# Side-chain chemistry of a minibinder against KaiB

A binding site that mixes exposed hydrocarbon with bare backbone poses a chemical problem: a partner must cover the nonpolar atoms without stranding polar groups that would otherwise bond to water. The site examined here, on the circadian clock protein KaiB from Alphaproteobacteria, combined such loops with a helix bearing an arginine.

Target sequence: MHPVDPPPDGIDASGEGAGEEPAVYLRLYVARSTPNSVRAERNLTTVLASLKHERVLRFLEVIDVFLQPRRAVTEGVIVTPTLIGLCGDKRIVLMGDLADRSQLEGVLAGLSKD

Starting minibinder, 78 residues: SLSKEELKEIAEILQIAGKFVKGLPDIEEAVRLGIKLARGEITKKELKRLKELNEKLKKIPNFDVTVVFIVEYVIRNQ

Folding the sequences together gives this model.
């Protein structure tokens, strides 16, 4: 089992040789204290708590674009909030406050399916 | 006020952002003008346009545009 850290730069989510069950890496790019971003973080953490009984490792990093703008633009983050998810060779992007719980759950389930 | 090194870093950040905003004309234009602002090459007419674009982009109800934050930071610290 590798550590819980996010994947290194320059490695895609298909990290062959990392083990048999790839971890889910989630990055939520936010503008801290803005209403859209506050709702997105709340909505995401609520869904993740409802999924914690699953056997999939999930790692969440919240990144403030005001503090780390180069990191945000390097990953193509045009708007905040933006959720980027990586698992194996799968990548998802969701923009906005993540208020549609069914959509968020569906996207996260699709990202981690076997 | 922003140093020459800080303005160079901001121009580089905006150049990277430009790779991802093709097909989004208001954001594309804001990136282009923001780069000119950071490089000290912006005209008074262009600066007025950039401020108008930023105000337009701030009205999007469900999103906060990343480039707007960067541009406003430069404008405020001139």
């Amino acid at each position: 089992m590798h550590p819980v850290d996010p994947p290194p730069d320059g490695i895609d989510a298909s990290g062959e040789g990392a083990g048999e069950e790839p971890a889910v890496y989630l990055r939520l790019y936010v503008a801290r204290s803005t209403p859209n971003s506050v709702r997105a973080e709340r909505n995401l953490t609520t869904v993740l708590a409802s999924l914690k009984h699953e056997r999939v490792l999930r790692f969440l990093e919240v990144i403030d674009v005001f503090l780390q703008p180069r990191r945000a633009v390097t990953e193509g983050v045009i708007v905040t909030p933006t959720l980027i998810g990586l698992c194996g060779d799968k990548r998802i992007v969701l923009m906005g406050d993540l208020a549609d719980r069914s959509q968020l759950e569906g996207v996260l389930a699709g990202l981690s399916k076997d | 006020s922003l140093s020459k090194e800080e303005l160079k870093e901001i121009a580089e950040i905006l150049q990277i952002a430009g790779k991802f905003v093709k097909g989004l004309p208001d954001i594309e234009e804001a990136v282009r003008l923001g780069i000119k602002l950071a490089r000290g090459e912006i005209t008074k007419k262009e600066l007025k346009r950039l401020k108008e674009l930023n105000e337009k982009l701030k009205k999007i109800p469900n999103f906060d545009v990343t480039v707007v934050f960067i541009v406003e930071y430069v404008i405020r610290n001139q």

All structures and effects below were predicted by modelling, and none was checked by experiment. Each mutant carried replacements in the binder and was compared with the baseline, the best design up to that point.

## Helix 1 and the loop before helix 4

The first mutant combined Ile13Glu and Asn62Arg. Ile13 had rested against target Pro69, Arg70 and Val73, while the backbone of Asn62 had hydrogen-bonded to target Asn36. The predicted effect was strongly negative, and no reliable binding mode emerged. Charge on a partly nonpolar patch or added bulk in the loop could have been responsible.

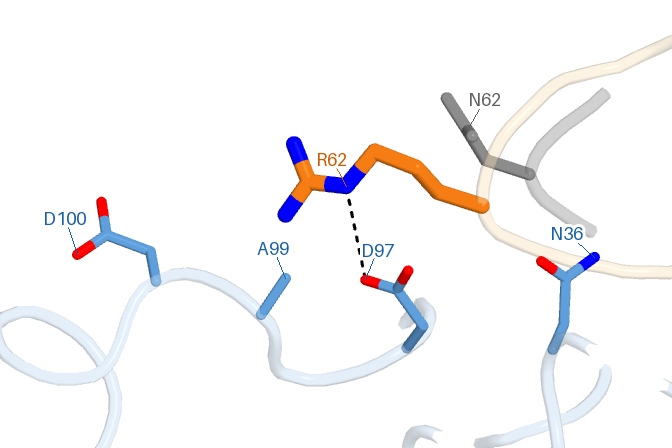
Asn62Arg is shown with the old side chain in gray, the new one in orange, and target Asn36, Asp97, Ala99 and Asp100 in blue. Only one of the repeated predictions is pictured each time, with dashes for its possible hydrogen bonds; a bond that most other predictions lack is treated as absent in the text.

Glu9Lys was paired with Asp64Glu. Glu9 had formed a salt bridge with target Arg70, and Asp64 had hydrogen-bonded to target Thr34, Asn36 and Thr80. This pair had a large negative predicted effect and could not be placed with confidence. Lysine may have repelled the arginine, or the longer acid may have overshot its partners.

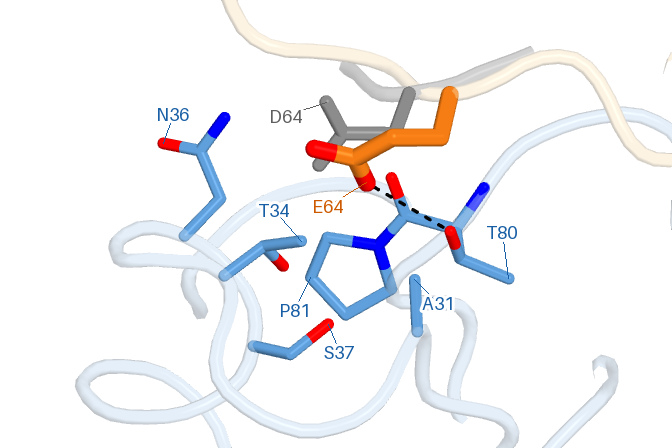
Asp64Glu is shown among target Thr34, Asn36, Thr80 and Pro81.

Ala17Tyr and Phe63Ser altered residues that had touched target Val73 and target Val79, Met95 and Gly96, respectively. The prediction was strongly negative. Tyr17 kept its contact and added a hydrogen bond to the backbone of target Val77, but Ser63 reached only Val79. Reduced nonpolar cover or crowding by tyrosine may have outweighed the new bond.

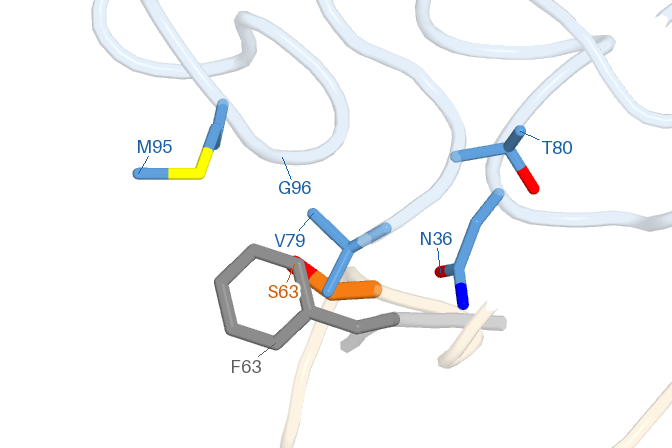
Phe63Ser is shown beside target Val79, Met95 and Gly96.

Phe63Asp changed the same ring, together with Tyr73Leu in helix 4, where the tyrosine had only grazed target Phe66. The predicted effect was severely negative, leaving no dependable model of the complex. A carboxylate against target Val79 and Met95 plausibly paid heavily for shedding water, although the leucine may have contributed.

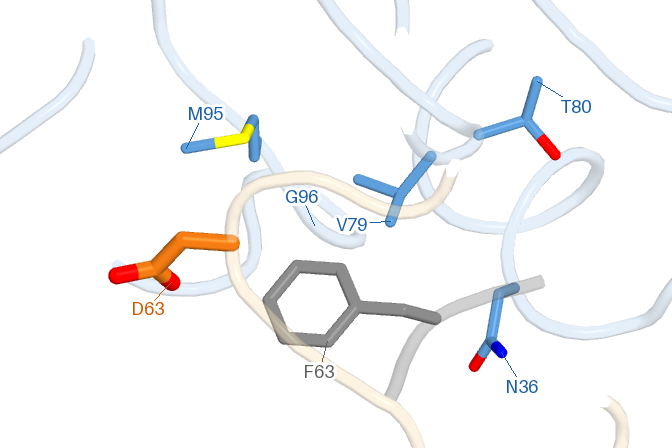
Phe63Asp, overlaid on the earlier design's pose, is shown near target Val79, Met95 and Gly96.

In the Phe20Leu and Val65Leu mutant, the original ring had lain against target Thr74, Gly76 and Ile78, and the valine had skimmed target Ile78 and Val79. A large negative effect was predicted. Leu20 met target Val73 instead of Thr74, Leu65 stayed peripheral, and binder Ala17 lost its contact with Val73. These small shifts did not explain so large a penalty.

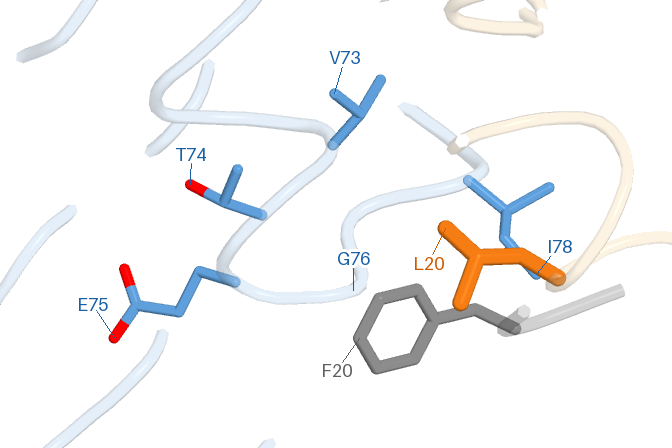
Phe20Leu is shown with target Val73, Thr74, Gly76 and Ile78.

Glu9Arg and Asp64Phe revisited the acid paired with target Arg70 and the acid bonded to target Thr34, Asn36 and Thr80. Their joint predicted effect was strongly negative, with no trustworthy placement. Like charges probably clashed at position 9, and a phenyl ring could not reproduce the aspartate's side-chain bonds, but the two costs were inseparable.

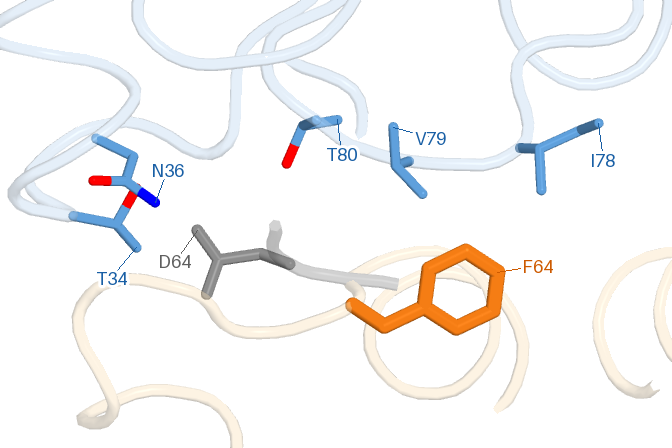
Asp64Phe is shown near target Thr34, Asn36 and Thr80.

## The edge of helix 4 and the end of helix 1

Tyr73Lys alone replaced the ring that had brushed target Phe66. The predicted effect was positive, and this mutant became the baseline. Lysine made equally little contact, but binder Thr66 gained packing against target Ile78, and binder Ile70 against target Pro69, while binder Phe20 left target Thr74. A flexible, well-solvated residue at the rim may have let helix 4 settle differently.

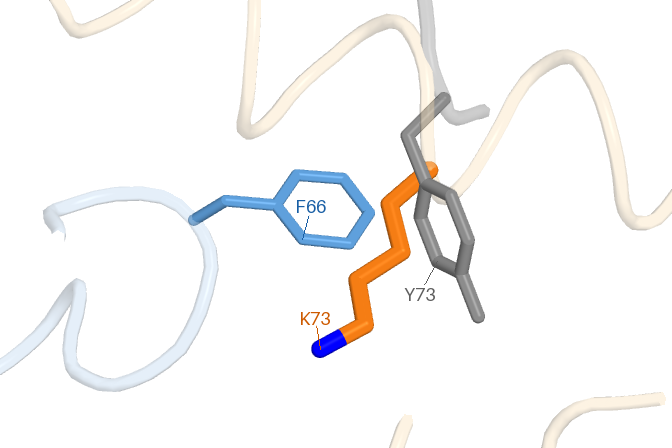
Tyr73Lys is shown next to target Phe66.

Phe20His and Lys73Arg followed, at residues then touching target Gly76 and Ile78 and, faintly, target Phe66. Together they had a positive predicted effect, and both entered the baseline. His20 stayed against Gly76 and hydrogen-bonded to the backbone of target Val73, whereas Arg73 made no lasting contact. Binder Phe69 gained target Phe66, although binder Asp64 lost target Thr34. A ring that could also satisfy exposed backbone offered a plausible reason, but histidine was not tested alone.

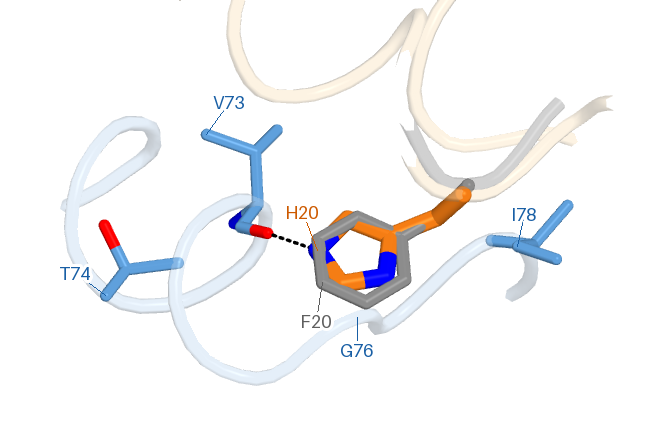
Phe20His is shown with target Val73, Thr74, Gly76 and Ile78.

## Contacts around target Arg70 and Gly76

Glu9Leu and Glu12Ala removed both acids that had formed salt bridges with target Arg70. The predicted effect was strongly negative, and the binder found no convincing position. The arginine had presumably been left without a countercharge.

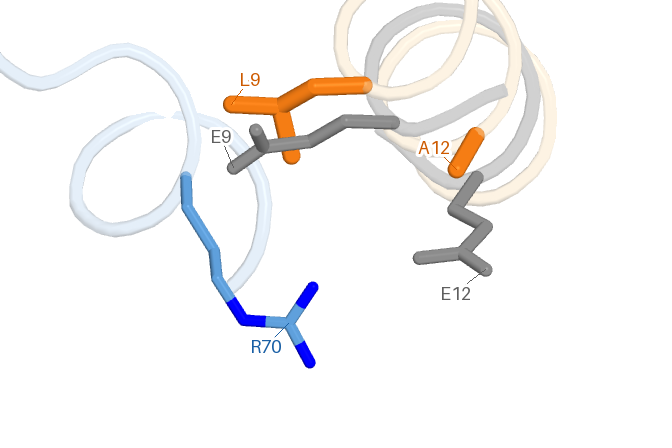
Glu9Leu and Glu12Ala are shown around target Arg70.

Glu12Ala by itself removed just one of those bridges. Its predicted effect was neutral, and the baseline stood. Ala12 scarcely reached target Arg70, but binder Ile16 now leaned on it. One acid apparently sufficed, which implicated Glu9Leu, alone or in combination, in the preceding loss.

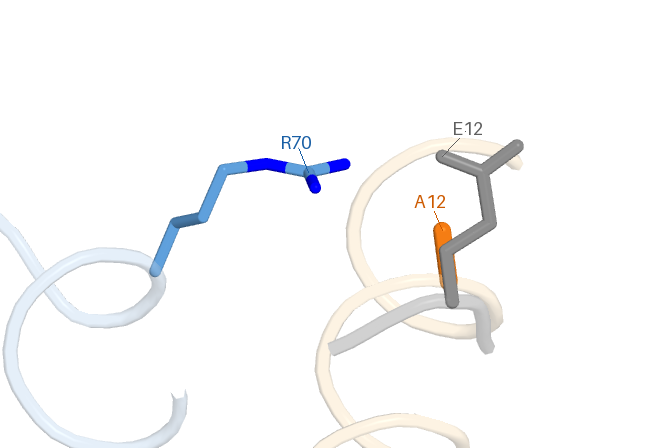
Glu12Ala is shown facing target Arg70.

His20Phe removed the imidazole bonded to the backbone of target Val73, and Arg73Phe changed a residue with no stable partner. The prediction was negative. Phe20 covered target Gly76 and Ile78 without the hydrogen bond, and Phe73 found no steady contact. Either the missing bond or an uncovered hydrophobic ring could have accounted for the decline.

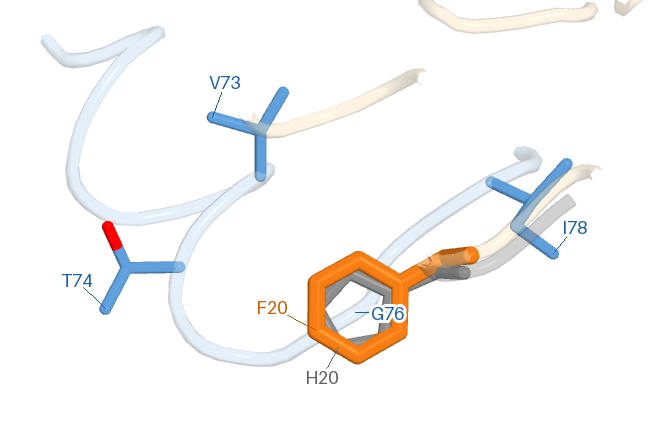
His20Phe is shown with target Val73, Thr74, Gly76 and Ile78.

Ile13Asp put an acid where isoleucine had contacted target Pro69, Arg70 and Val73. The predicted effect was negligible, and the replacement was not kept. Asp13 gave up Pro69 and Val73 but formed a salt bridge with Arg70, while binder Glu9 lost its own. The new ion pair seemed to compensate, so negative charge here was unlikely by itself to explain the first mutant.

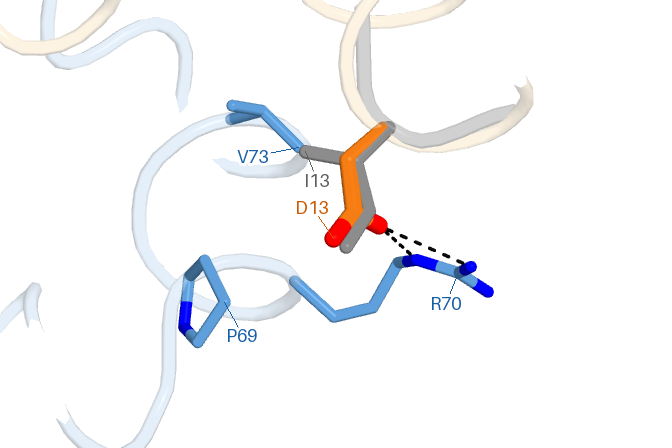
Ile13Asp is shown against target Pro69, Arg70 and Val73.

## The target's loops and the face around Val73

Phe63Tyr and Val65Asn changed a ring that now touched only target Val79 and a valine at the fringe of target Ile78 and Val79. A negative effect was predicted. Tyr63 reached target Val79, Met95 and Gly96, and Asn65 only brushed Ile78, but binder Thr66 lost its hydrogen bond to the backbone of target Val77. The added polar groups may have suited these nonpolar surroundings poorly.

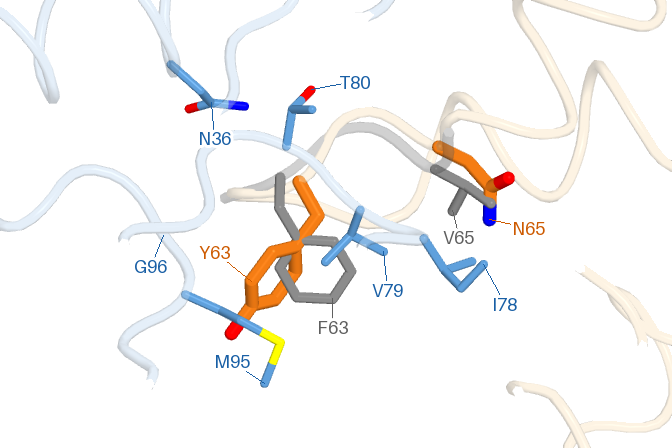
Phe63Tyr and Val65Asn are shown near target Ile78, Val79, Met95 and Gly96.

Glu12Asp shortened an acid paired with target Arg70, while His20Glu replaced the ring bonded to the backbone of target Val73. Their predicted effect was negative. Asp12 fell almost out of reach, and Glu20 kept only target Gly76. Since the bridge from position 12 had been dispensable, position 20 was the likelier cause: a carboxylate cannot donate a hydrogen bond to a backbone carbonyl.

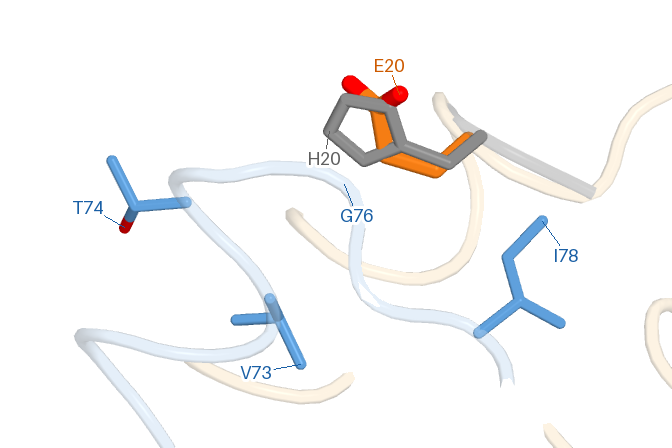
His20Glu is shown with target Val73, Thr74, Gly76 and Ile78.

Ile70Tyr enlarged a side chain lying against target Pro69. The prediction was essentially neutral, leaving the baseline in place. Tyr70 also reached target Val73, but binder Ala17 lost that contact and binder Thr66 traded its bond to target Val77 for packing. Gains and losses apparently balanced.

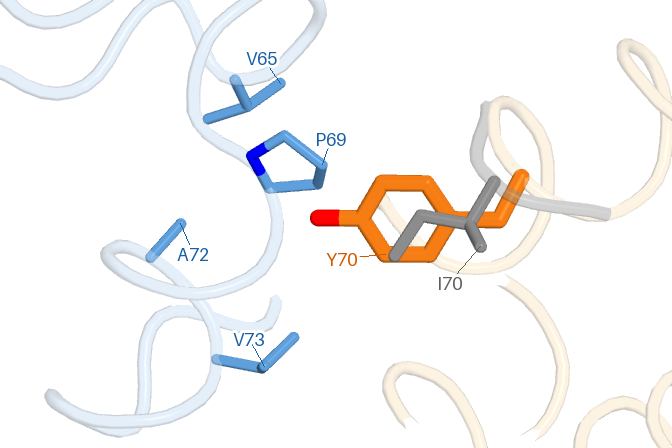
Ile70Tyr is shown beside target Val65, Pro69, Ala72 and Val73.

Asn62Ala trimmed a residue whose backbone had bonded to target Asn36. No appreciable effect was predicted, and asparagine was retained. Alanine preserved the bond and binder Pro61 added another to Asn36, consistent with a contact that needed only the main chain.

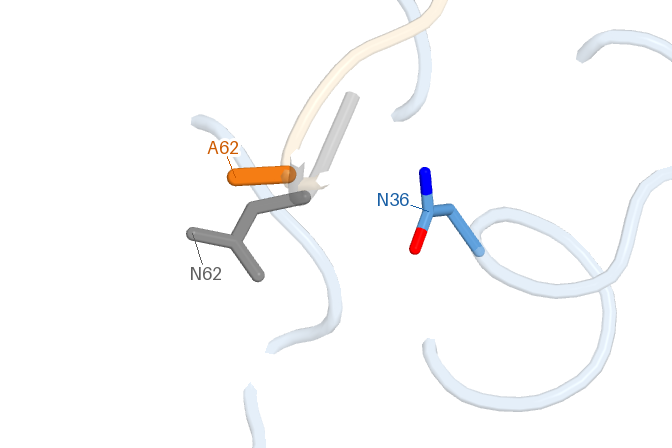
Asn62Ala is shown next to target Asn36.

Ile13Ala and Ile16Met changed two isoleucines that had shared target Val73, the first also touching target Pro69 and Arg70. The predicted effect was strongly negative, and the binding mode became uncertain. Unlike aspartate, alanine offered no salt bridge in exchange for lost packing, and flexible methionine may have fitted less well than a branched side chain.

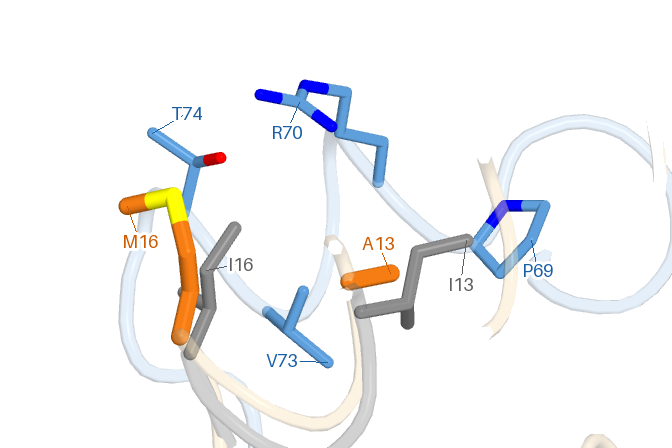
Ile13Ala and Ile16Met are shown with target Pro69, Arg70, Val73 and Thr74.

## Packing around target Ile78

Ile27Met, in helix 2, replaced a residue in marginal contact with target Ile78. With a neutral predicted effect, it was not carried forward. Met27 made no persistent contact, suggesting that this peripheral position contributed little.

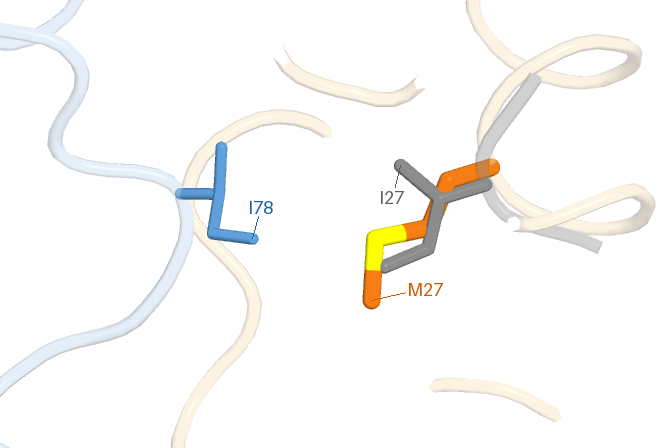
Ile27Met is shown near target Ile78.

Phe63Val was combined with Thr66Ile. The phenylalanine had rested on target Val79, and the threonine had hydrogen-bonded to the backbone of target Val77 and Ile78. The predicted effect was positive, and both replacements joined the baseline. Val63 still covered Val79. Ile66 kept the main-chain bond to Ile78 and packed against target Val65, Val77, Ile78, Val79 and Thr80. Filling this largely nonpolar hollow probably repaid the loss of the hydroxyl, although neither replacement was isolated.

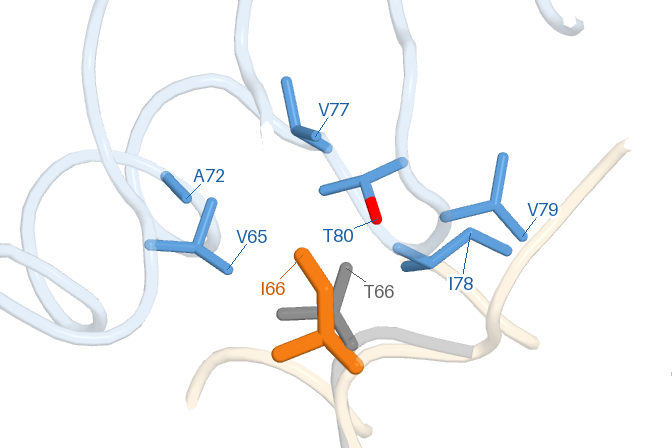
Thr66Ile is shown among target Val65, Ala72, Val77, Ile78, Val79 and Thr80.

## The interface as a whole

The best design carried Phe20His, Phe63Val, Thr66Ile and Tyr73Arg. Its interface was modelled with confidence, and the combined predicted effect relative to the start was strongly positive.

Final sequence: SLSKEELKEIAEILQIAGKHVKGLPDIEEAVRLGIKLARGEITKKELKRLKELNEKLKKIPNVDVIVVFIVERVIRNQ

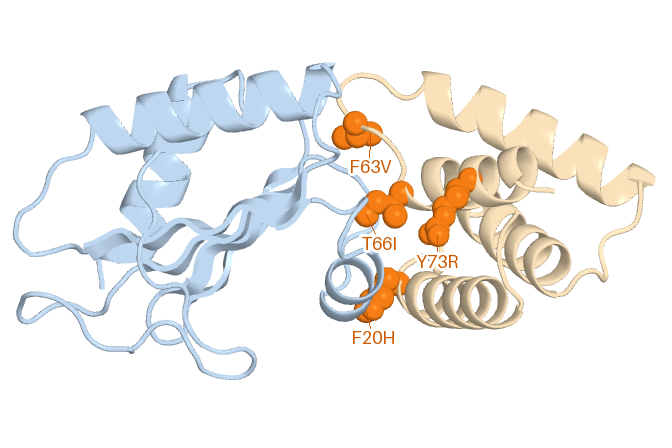
The whole final complex is shown with the target in pale blue, the binder in pale orange, and side chains that differ from the start as orange spheres.

Along binder helix 1, the predictions favored an acid within reach of target Arg70, normally Glu9, with Glu12 dispensable on its own. They also favored Ile13, Ile16 and Ala17 over target Val73, though aspartate was tolerated at 13, and a ring at 20 able to hydrogen-bond to the target backbone. Around target residues 77 to 80, they favored Asp64 and branched nonpolar side chains at binder positions 63 and 66, with main-chain bonds from 64 and 66 to target Thr80 and Ile78. At the rim, lysine or arginine suited binder position 73, while 27, 62 and 70 allowed some variation.

The predictions disfavored leaving target Arg70 without an acid, placing a base at binder position 9, replacing Asp64, putting polar side chains at 63, and thinning the cover on target Val73 without compensation. These cautions rested on paired replacements, so the share of each position remained an inference.